User: The target is a membrane protein from unclassified Caudoviricetes, possibly a single domain of it: MDKKDVAIAASAIAITVLAVKLQDRTRKLDRLKKSARKLVNWTEIAQKVIRDTWEKHPELVGELPEDILVDISFYNIMTKEDLT

The starting binder is a nanobody, numbered sequentially like the target: QVQLVESGGGLVQAGGSLRLSCGASGTGYIGFEDGWYRQASGKQRELVASITNGGSTEYADSVKGRFTISRDNAKNTVYLQMNSLKPEDTAVYYCKALVILNRRLASYWGQGTQVTVSS

Backbone model:
Amino acid sequence: MDKKDVAIAASAIAITVLAVKLQDRTRKLDRLKKSARKLVNWTEIAQKVIRDTWEKHPELVGELPEDILVDISFYNIMTKEDLT
Amino acid sequence: QVQLVESGGGLVQAGGSLRLSCGASGTGYIGFEDGWYRQASGKQRELVASITNGGSTEYADSVKGRFTISRDNAKNTVYLQMNSLKPEDTAVYYCKALVILNRRLASYWGQGTQVTVSS
Repeated sequence: MDKKDVAIAASAIAITVLAVKLQDRTRKLDRLKKSARKLVNWTEIAQKVIRDTWEKHPELVGELPEDILVDISFYNIMTKEDLT
Repeated sequence: QVQLVESGGGLVQAGGSLRLSCGASGTGYIGFEDGWYRQASGKQRELVASITNGGSTEYADSVKGRFTISRDNAKNTVYLQMNSLKPEDTAVYYCKALVILNRRLASYWGQGTQVTVSS
């Protein structure tokens, strides 16, 4: 096997390793974006239910849980476009 | 506390356009949902359009396709773009802010701006 054949094989291996690493990072990024979009969608649904309940029966809606306040605050900072 | 100031109302001919603005001031609250309501003389106040802090909108059927609600978060201002205005759109327009204050929901209203559409 001459030096040219060894260099071609080494380059092909390096390209393959880089492609696998890039694909793995892309998959992780896509999962994070998908999870963030799900949270935004749930927050929108929850806000509508809370608003409707409060307008009809304000006595049923007391202090909002900290987790809801954090999610709504995140929603104020982020837009759906930031997550597409 | 939260204070709301409407502007942009006036007299316009049918088919015309107006843009209403609602500026919010105050501290210590989390925005939840903003809306525009209207009340014609002798009628009950009705929802025109609403927008959540995340940008989700709802419209009354009578204004769909003609009115657009939007928010500029940097200016803390909600807008209502009213196109193809009709005499039946004549009303006092109120902005409403639904907010979270002290972990509880509270609503605040502006004093209203008159919109008159002449035929």

All structures and binding outcomes here come from computed models of the complex, not from measurements.

Is asparagine in place of the binder's Gly54 tolerated without loss of predicted affinity?

Reply: Yes, with predicted affinity about unchanged. Gly54, in CDR2, only grazes the target's Tyr75, whereas asparagine rests against it. That may be offset by losses elsewhere, including the hydrogen bond from binder Asn53 to target Asn76. The starting design remains the template on which substitutions are made.

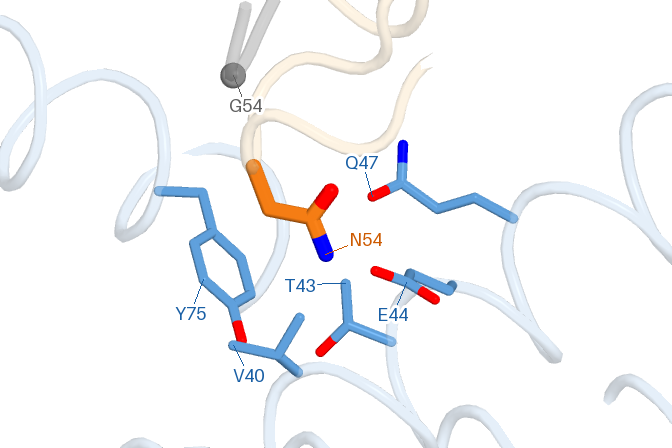
Asparagine replacing Gly54 near target Glu44, Gln47 and Tyr75, with the old residue gray, the new one orange and the target's residues blue. Throughout, dashed lines are the polar contacts of just the one model drawn; the text follows the consensus of the predictions, so the two can differ.

User: Are aspartate in place of binder Phe32 and lysine in place of Ser56 harmful or helpful?

Reply: Very harmful, going by the prediction. Phe32, in CDR1, lies against the target's Gln47, Ile50, Arg51 and Ile72, while Ser56, in CDR2, hardly reaches target Glu44 and Lys48. The candidate cannot be placed reliably. A charge beside the isoleucines is plausibly costly, but either substitution could be responsible.

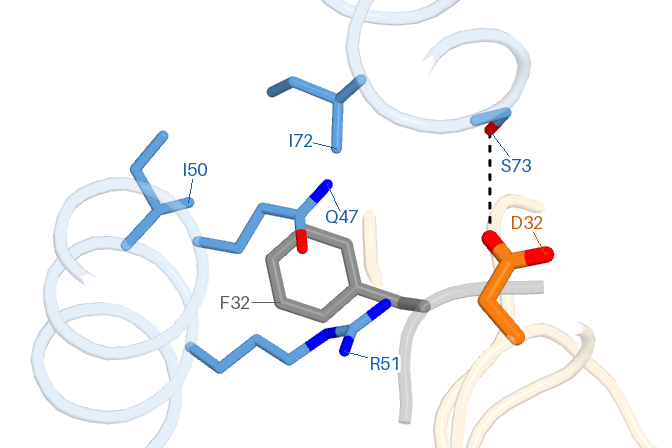
Aspartate replacing Phe32, with target Gln47, Ile50, Arg51 and Ile72.

User: Relative to the template, would isoleucine in place of binder Arg103 be expected to raise or lower binding?

Reply: Lower it sharply, most likely. This CDR3 arginine contacts the target's Glu63 and Leu69, makes a backbone-to-backbone hydrogen bond with Leu64 and forms a salt bridge with Glu66. Isoleucine yields no dependable binding arrangement, which suggests that this acidic stretch favors a long, positively charged partner.

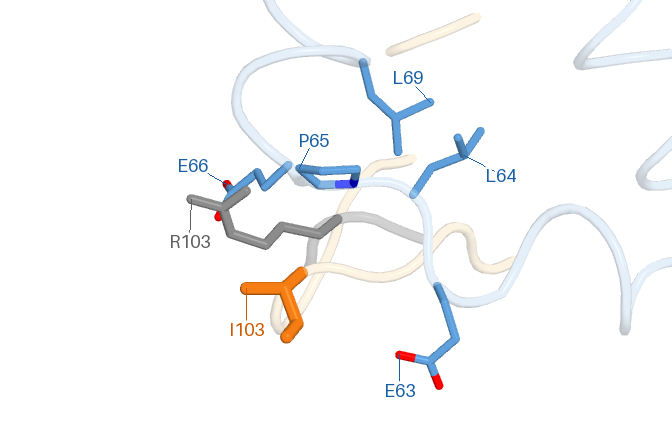
Isoleucine replacing Arg103, with target Glu63, Leu64, Glu66 and Leu69.

User: Would alanine in place of binder Glu33, with isoleucine in place of Ala106, help or hurt the interaction?

Reply: Hurt it badly, the prediction says. Glu33, in CDR1, forms a salt bridge with the target's Arg51, and Ala106, in CDR3, just brushes target Trp54. The candidate's position on the target is uncertain. Losing the charge pair is a likely cause, though this candidate alone cannot separate the substitutions.

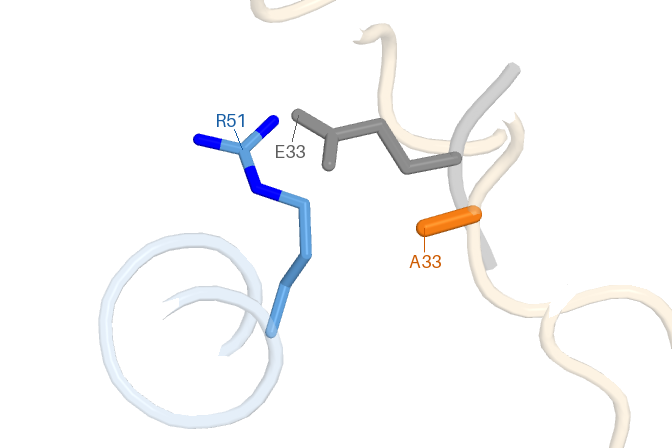
Alanine replacing Glu33, with target Arg51.

User: Briefly: leucine in place of binder Gly54, again with isoleucine in place of Ala106, and binding?

Reply: No real predicted effect, so the template stays. Leucine reaches the target's Thr43, Glu44 and Tyr75, while binder Phe32 loses its backbone hydrogen bond to target Gln47. Ile106 stays as marginal to target Trp54 as alanine. Its tolerance here points to the loss of Glu33 as the previous candidate's problem.

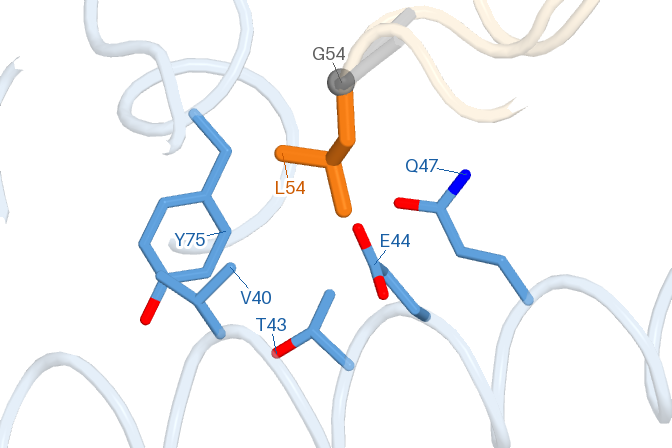
Leucine replacing Gly54, with target Thr43, Glu44 and Tyr75.

User: Should the candidate with leucine in place of binder Phe32 be considered a downgrade from the template?

Reply: No, a large predicted upgrade, and it becomes the template. Leucine keeps contact with the target's Gln47 and Ile72 but gives up Ile50, Arg51 and the backbone bond to Gln47. Elsewhere, binder Asn53 gains a backbone hydrogen bond to target Thr79, and framework Asn73 meets target Lys80.

The smaller hydrophobic side chain may let the nanobody settle better along that helix. The contacts explain the gain only partly, since binder Lys96 loses its salt bridge to target Glu55, and binder Glu33 comes near that like charge.

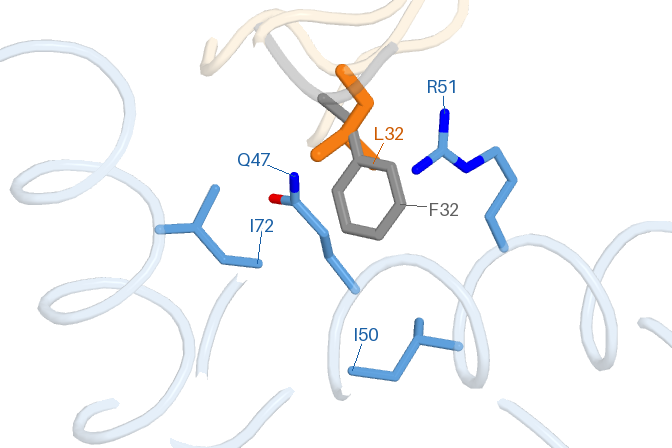
Leucine replacing Phe32, with target Gln47, Ile50, Arg51 and Ile72.

User: On this template, is asparagine in place of binder Gly54 tolerated without loss of predicted affinity?

Reply: No, much of the predicted affinity is lost. Glycine skims the target's Tyr75 and Thr79, whereas asparagine hydrogen-bonds to Glu44. Other polar links appear, but the binder's newly gained contacts with target Thr79 and Lys80 vanish. A substitution that is neutral in the starting design apparently disturbs this fit.

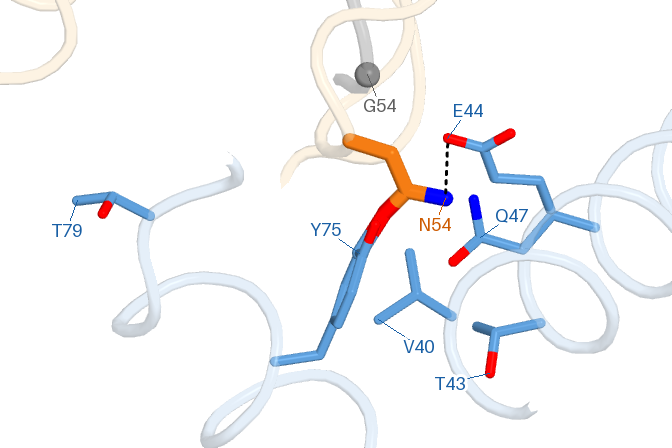
Asparagine replacing Gly54, with target Glu44, Tyr75 and Thr79.

User: Is isoleucine in place of binder Thr52 harmful or helpful?

Reply: Strongly harmful, in the model. Thr52, in CDR2, scarcely meets the target's Arg51, while isoleucine presses against Glu44. Binder Lys96 regains its salt bridge, but Asn53 loses its hydrogen bond to target Gln47 and its contact with Tyr75. The added bulk probably displaces this neighbor.

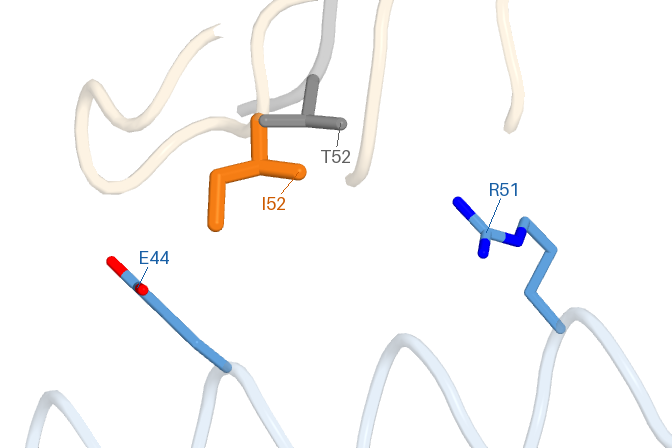
Isoleucine replacing Thr52, with target Glu44 and Arg51.

User: Would alanine in place of binder Ser56, with valine in place of Leu98, be expected to raise or lower binding?

Reply: Raise it, most likely, and both carry forward into the template. Neither serine nor alanine at 56 has a lasting target contact. Valine, in CDR3, sits against the target's Arg51 and Trp54 just as leucine does, and binder Glu33 gains close contact with Arg51. The shorter side chain may leave room for that, but neither substitution can be credited alone.

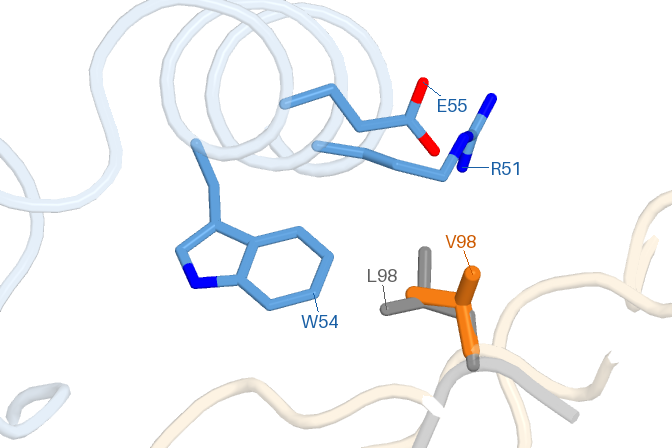
Valine replacing Leu98, with target Arg51, Trp54 and Glu55.

User: Would serine in place of binder Asn53 help or hurt the interaction?

Reply: Hurt it considerably, as modeled. This CDR2 asparagine hydrogen-bonds to the target's Gln47 and Asn76, leans on Tyr75 and bonds through its backbone to Thr79. Serine keeps only the bond to Asn76, and binder Leu105 loses target Ile50 and Leu64. Serine seems too short to link the two helices.

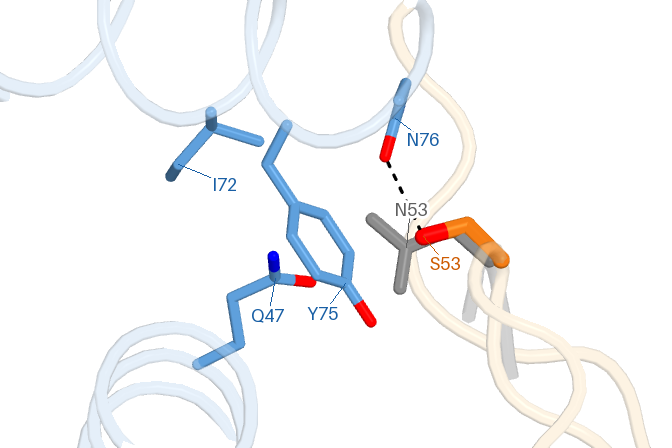
Serine replacing Asn53, with target Gln47, Tyr75 and Asn76.

User: Briefly: phenylalanine in place of the same Asn53, and binding?

Reply: It greatly impairs predicted binding. The ring touches the target's Asn76 but makes none of asparagine's hydrogen bonds, and binder Val98 loses target Trp54. With both a smaller polar residue and a larger nonpolar one faring poorly, the site appears to need the amide's combination of reach and hydrogen bonding.

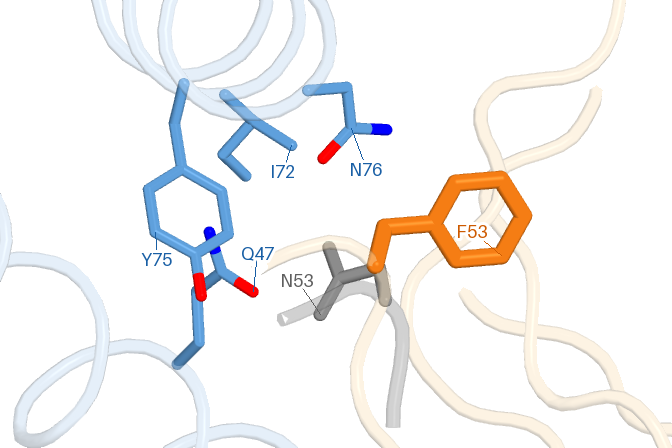
Phenylalanine replacing Asn53, with target Gln47, Tyr75 and Asn76.

User: Is phenylalanine in place of binder Leu32, with leucine in place of Val98, a downgrade from the template?

Reply: No, essentially a lateral move in the prediction, so the template stands. Leu32 now contacts only the target's Ile72; phenylalanine adds Gln47, Ile50 and Arg51, while position 98 keeps Arg51 and Trp54. The binder shifts, with its Thr52 taking over target Tyr75 from Asn53, and its Ala56 meeting target Glu44.

This candidate differs from the starting design only by Ala56, which suggests that alanine helps there and that Leu32 and Val98 are not the only workable pairing.

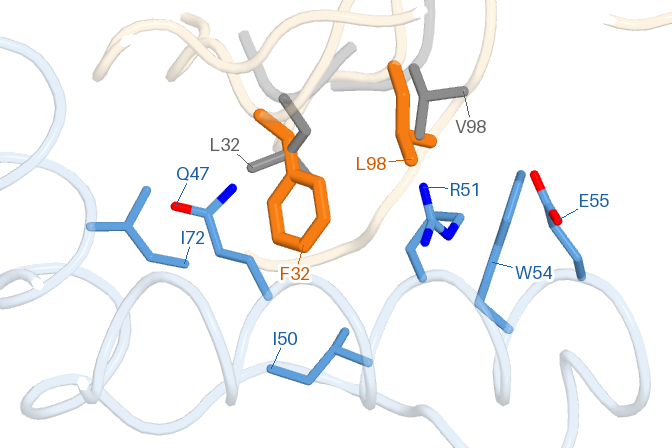
Phenylalanine replacing Leu32 and leucine replacing Val98, with target Gln47, Ile50, Arg51, Trp54 and Ile72.

User: Are threonine in place of binder Gly31 and tyrosine in place of Gly54 tolerated without loss of predicted affinity?

Reply: No, predicted affinity falls steeply. Gly31, in CDR1, makes a backbone hydrogen bond to the target's Asn76, which threonine hardly touches. Tyrosine lies against target Glu44, the bond from binder Asn53 to target Thr79 disappears, and binder Lys96 nears the like-charged target Arg51. Either substitution could be unsettling the fit.

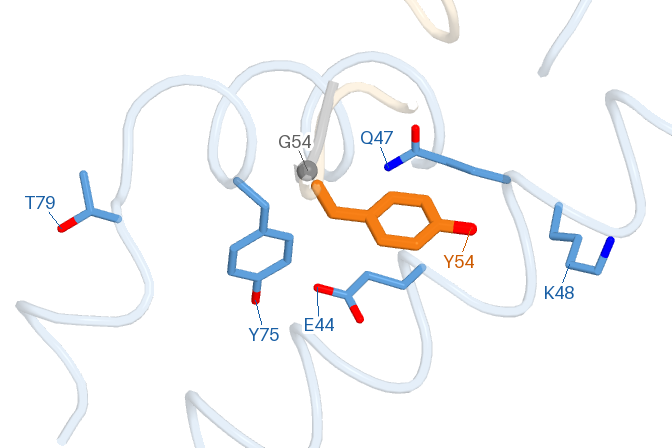
Tyrosine replacing Gly54, with target Glu44, Tyr75 and Thr79.

User: Is asparagine in place of binder Leu32 harmful or helpful?

Reply: Very harmful, by the prediction. It trades nonpolar contact with the target's Ile72 for hydrogen bonds to Gln47 and Arg51, while binder Asn53 loses its bonds to target Asn76 and Thr79. Since leucine and phenylalanine both serve here, hydrophobic contact appears more valuable than extra hydrogen bonds.

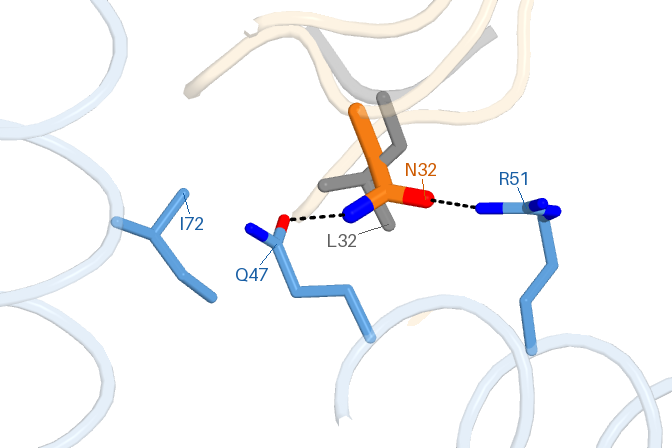
Asparagine replacing Leu32, with target Gln47, Arg51 and Ile72.

User: Would arginine in place of binder Leu105, with glycine in place of Ala106, be expected to raise or lower binding?

Reply: Lower it greatly, most likely. Leu105, in CDR3, nestles against the target's Ile50, Trp54 and Leu64, while Ala106 is peripheral to Trp54. No reliable complex emerges. A charge probably suits this hydrophobic patch poorly, though glycine could also loosen the loop.

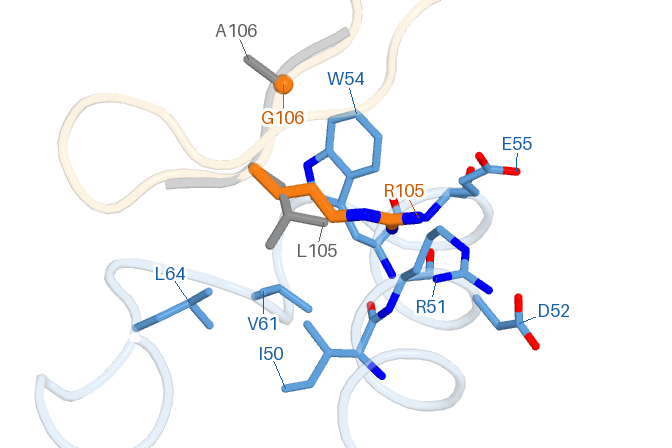
Arginine replacing Leu105 and glycine replacing Ala106, laid onto the template's pose, with target Ile50, Trp54 and Leu64.

User: Would histidine in place of binder Arg104 help or hurt the interaction?

Reply: Neither, really, in the model, and it is not adopted. Both side chains at this CDR3 position lie along the target's loop at Gly62 and Glu63. Histidine adds a hydrogen bond to the Glu63 backbone, perhaps offset by binder Leu105 losing target Ile50 and Leu64. Arginine's charge seems dispensable here.

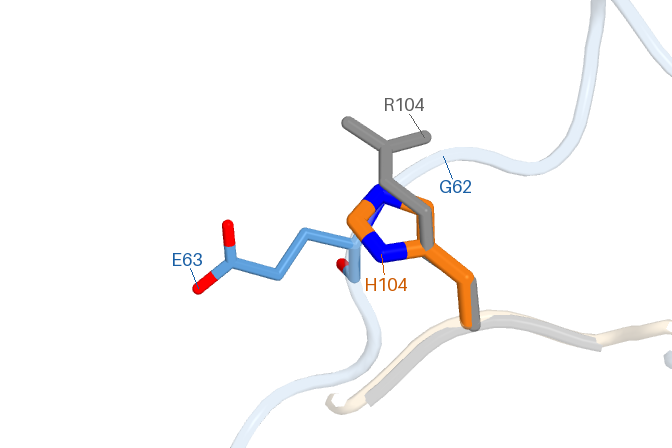
Histidine replacing Arg104, with target Gly62 and Glu63.

User: Briefly: valine in place of binder Gly54, threonine in place of Ser107, and binding?

Reply: They severely impair predicted binding. Valine reaches the target's Val40 and Glu44, while threonine, in CDR3, keeps serine's contact with Trp54. Binder Asn53 again loses target Thr79, and Val98 loses target Trp54. This echoes the other Gly54 replacements made alongside Leu32, though threonine may contribute.

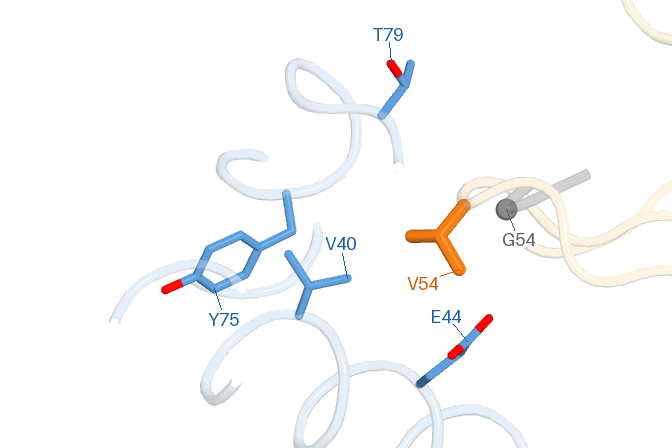
Valine replacing Gly54, with target Val40, Glu44, Tyr75 and Thr79.

User: Should the candidate with glutamate in place of binder Gly31 be considered a downgrade?

Reply: No, it is predicted to be about level, and the template is kept. The hydrogen bond to the target's Asn76 survives, presumably because it uses the binder's backbone and needs no particular side chain.

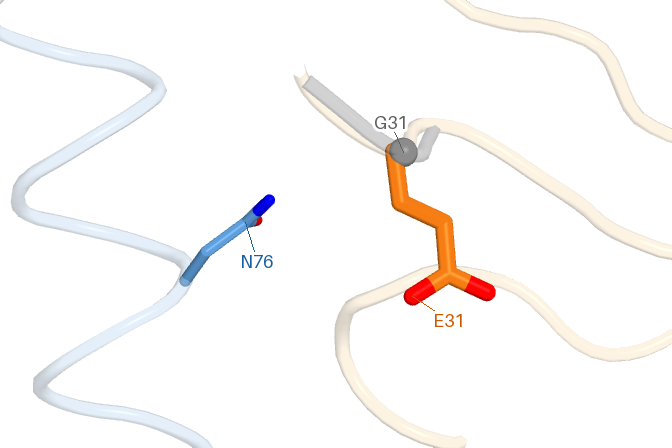
Glutamate replacing Gly31, with target Asn76.

User: Which design is best overall, and what does this target want from a binder?

Reply: The best carries Leu32, Ala56 and Val98. It is predicted to bind far better than the starting design, with moderate confidence in the modeled interface. Its sequence is: QVQLVESGGGLVQAGGSLRLSCGASGTGYIGLEDGWYRQASGKQRELVASITNGGATEYADSVKGRFTISRDNAKNTVYLQMNSLKPEDTAVYYCKAVVILNRRLASYWGQGTQVTVSS

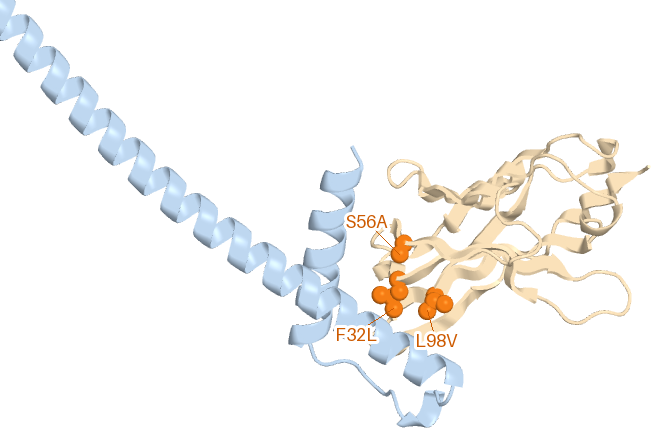
The final complex, with the target pale blue, the binder pale orange and the side chains that differ from the start as orange spheres.

The predictions favor hydrophobic binder residues at 32, against target Ile72, and at 98, 100 and 105, across the surface formed by target Ile50, Trp54, Leu64 and Leu69. They favor asparagine at 53 for hydrogen bonds with target Gln47 and Asn76, and complementary charges, with binder Glu33 facing target Arg51 and binder Arg103 facing target Glu66. Binder positions 31 and 104 allow some variation, and alanine suits 56.

They disfavor a polar side chain at binder position 32, a nonpolar one at 103, and probably a charge at 105. Once Leu32 is present, they also argue against enlarging Thr52 or Gly54, where new contacts with target Glu44 come with the loss of Asn53's hydrogen bonds.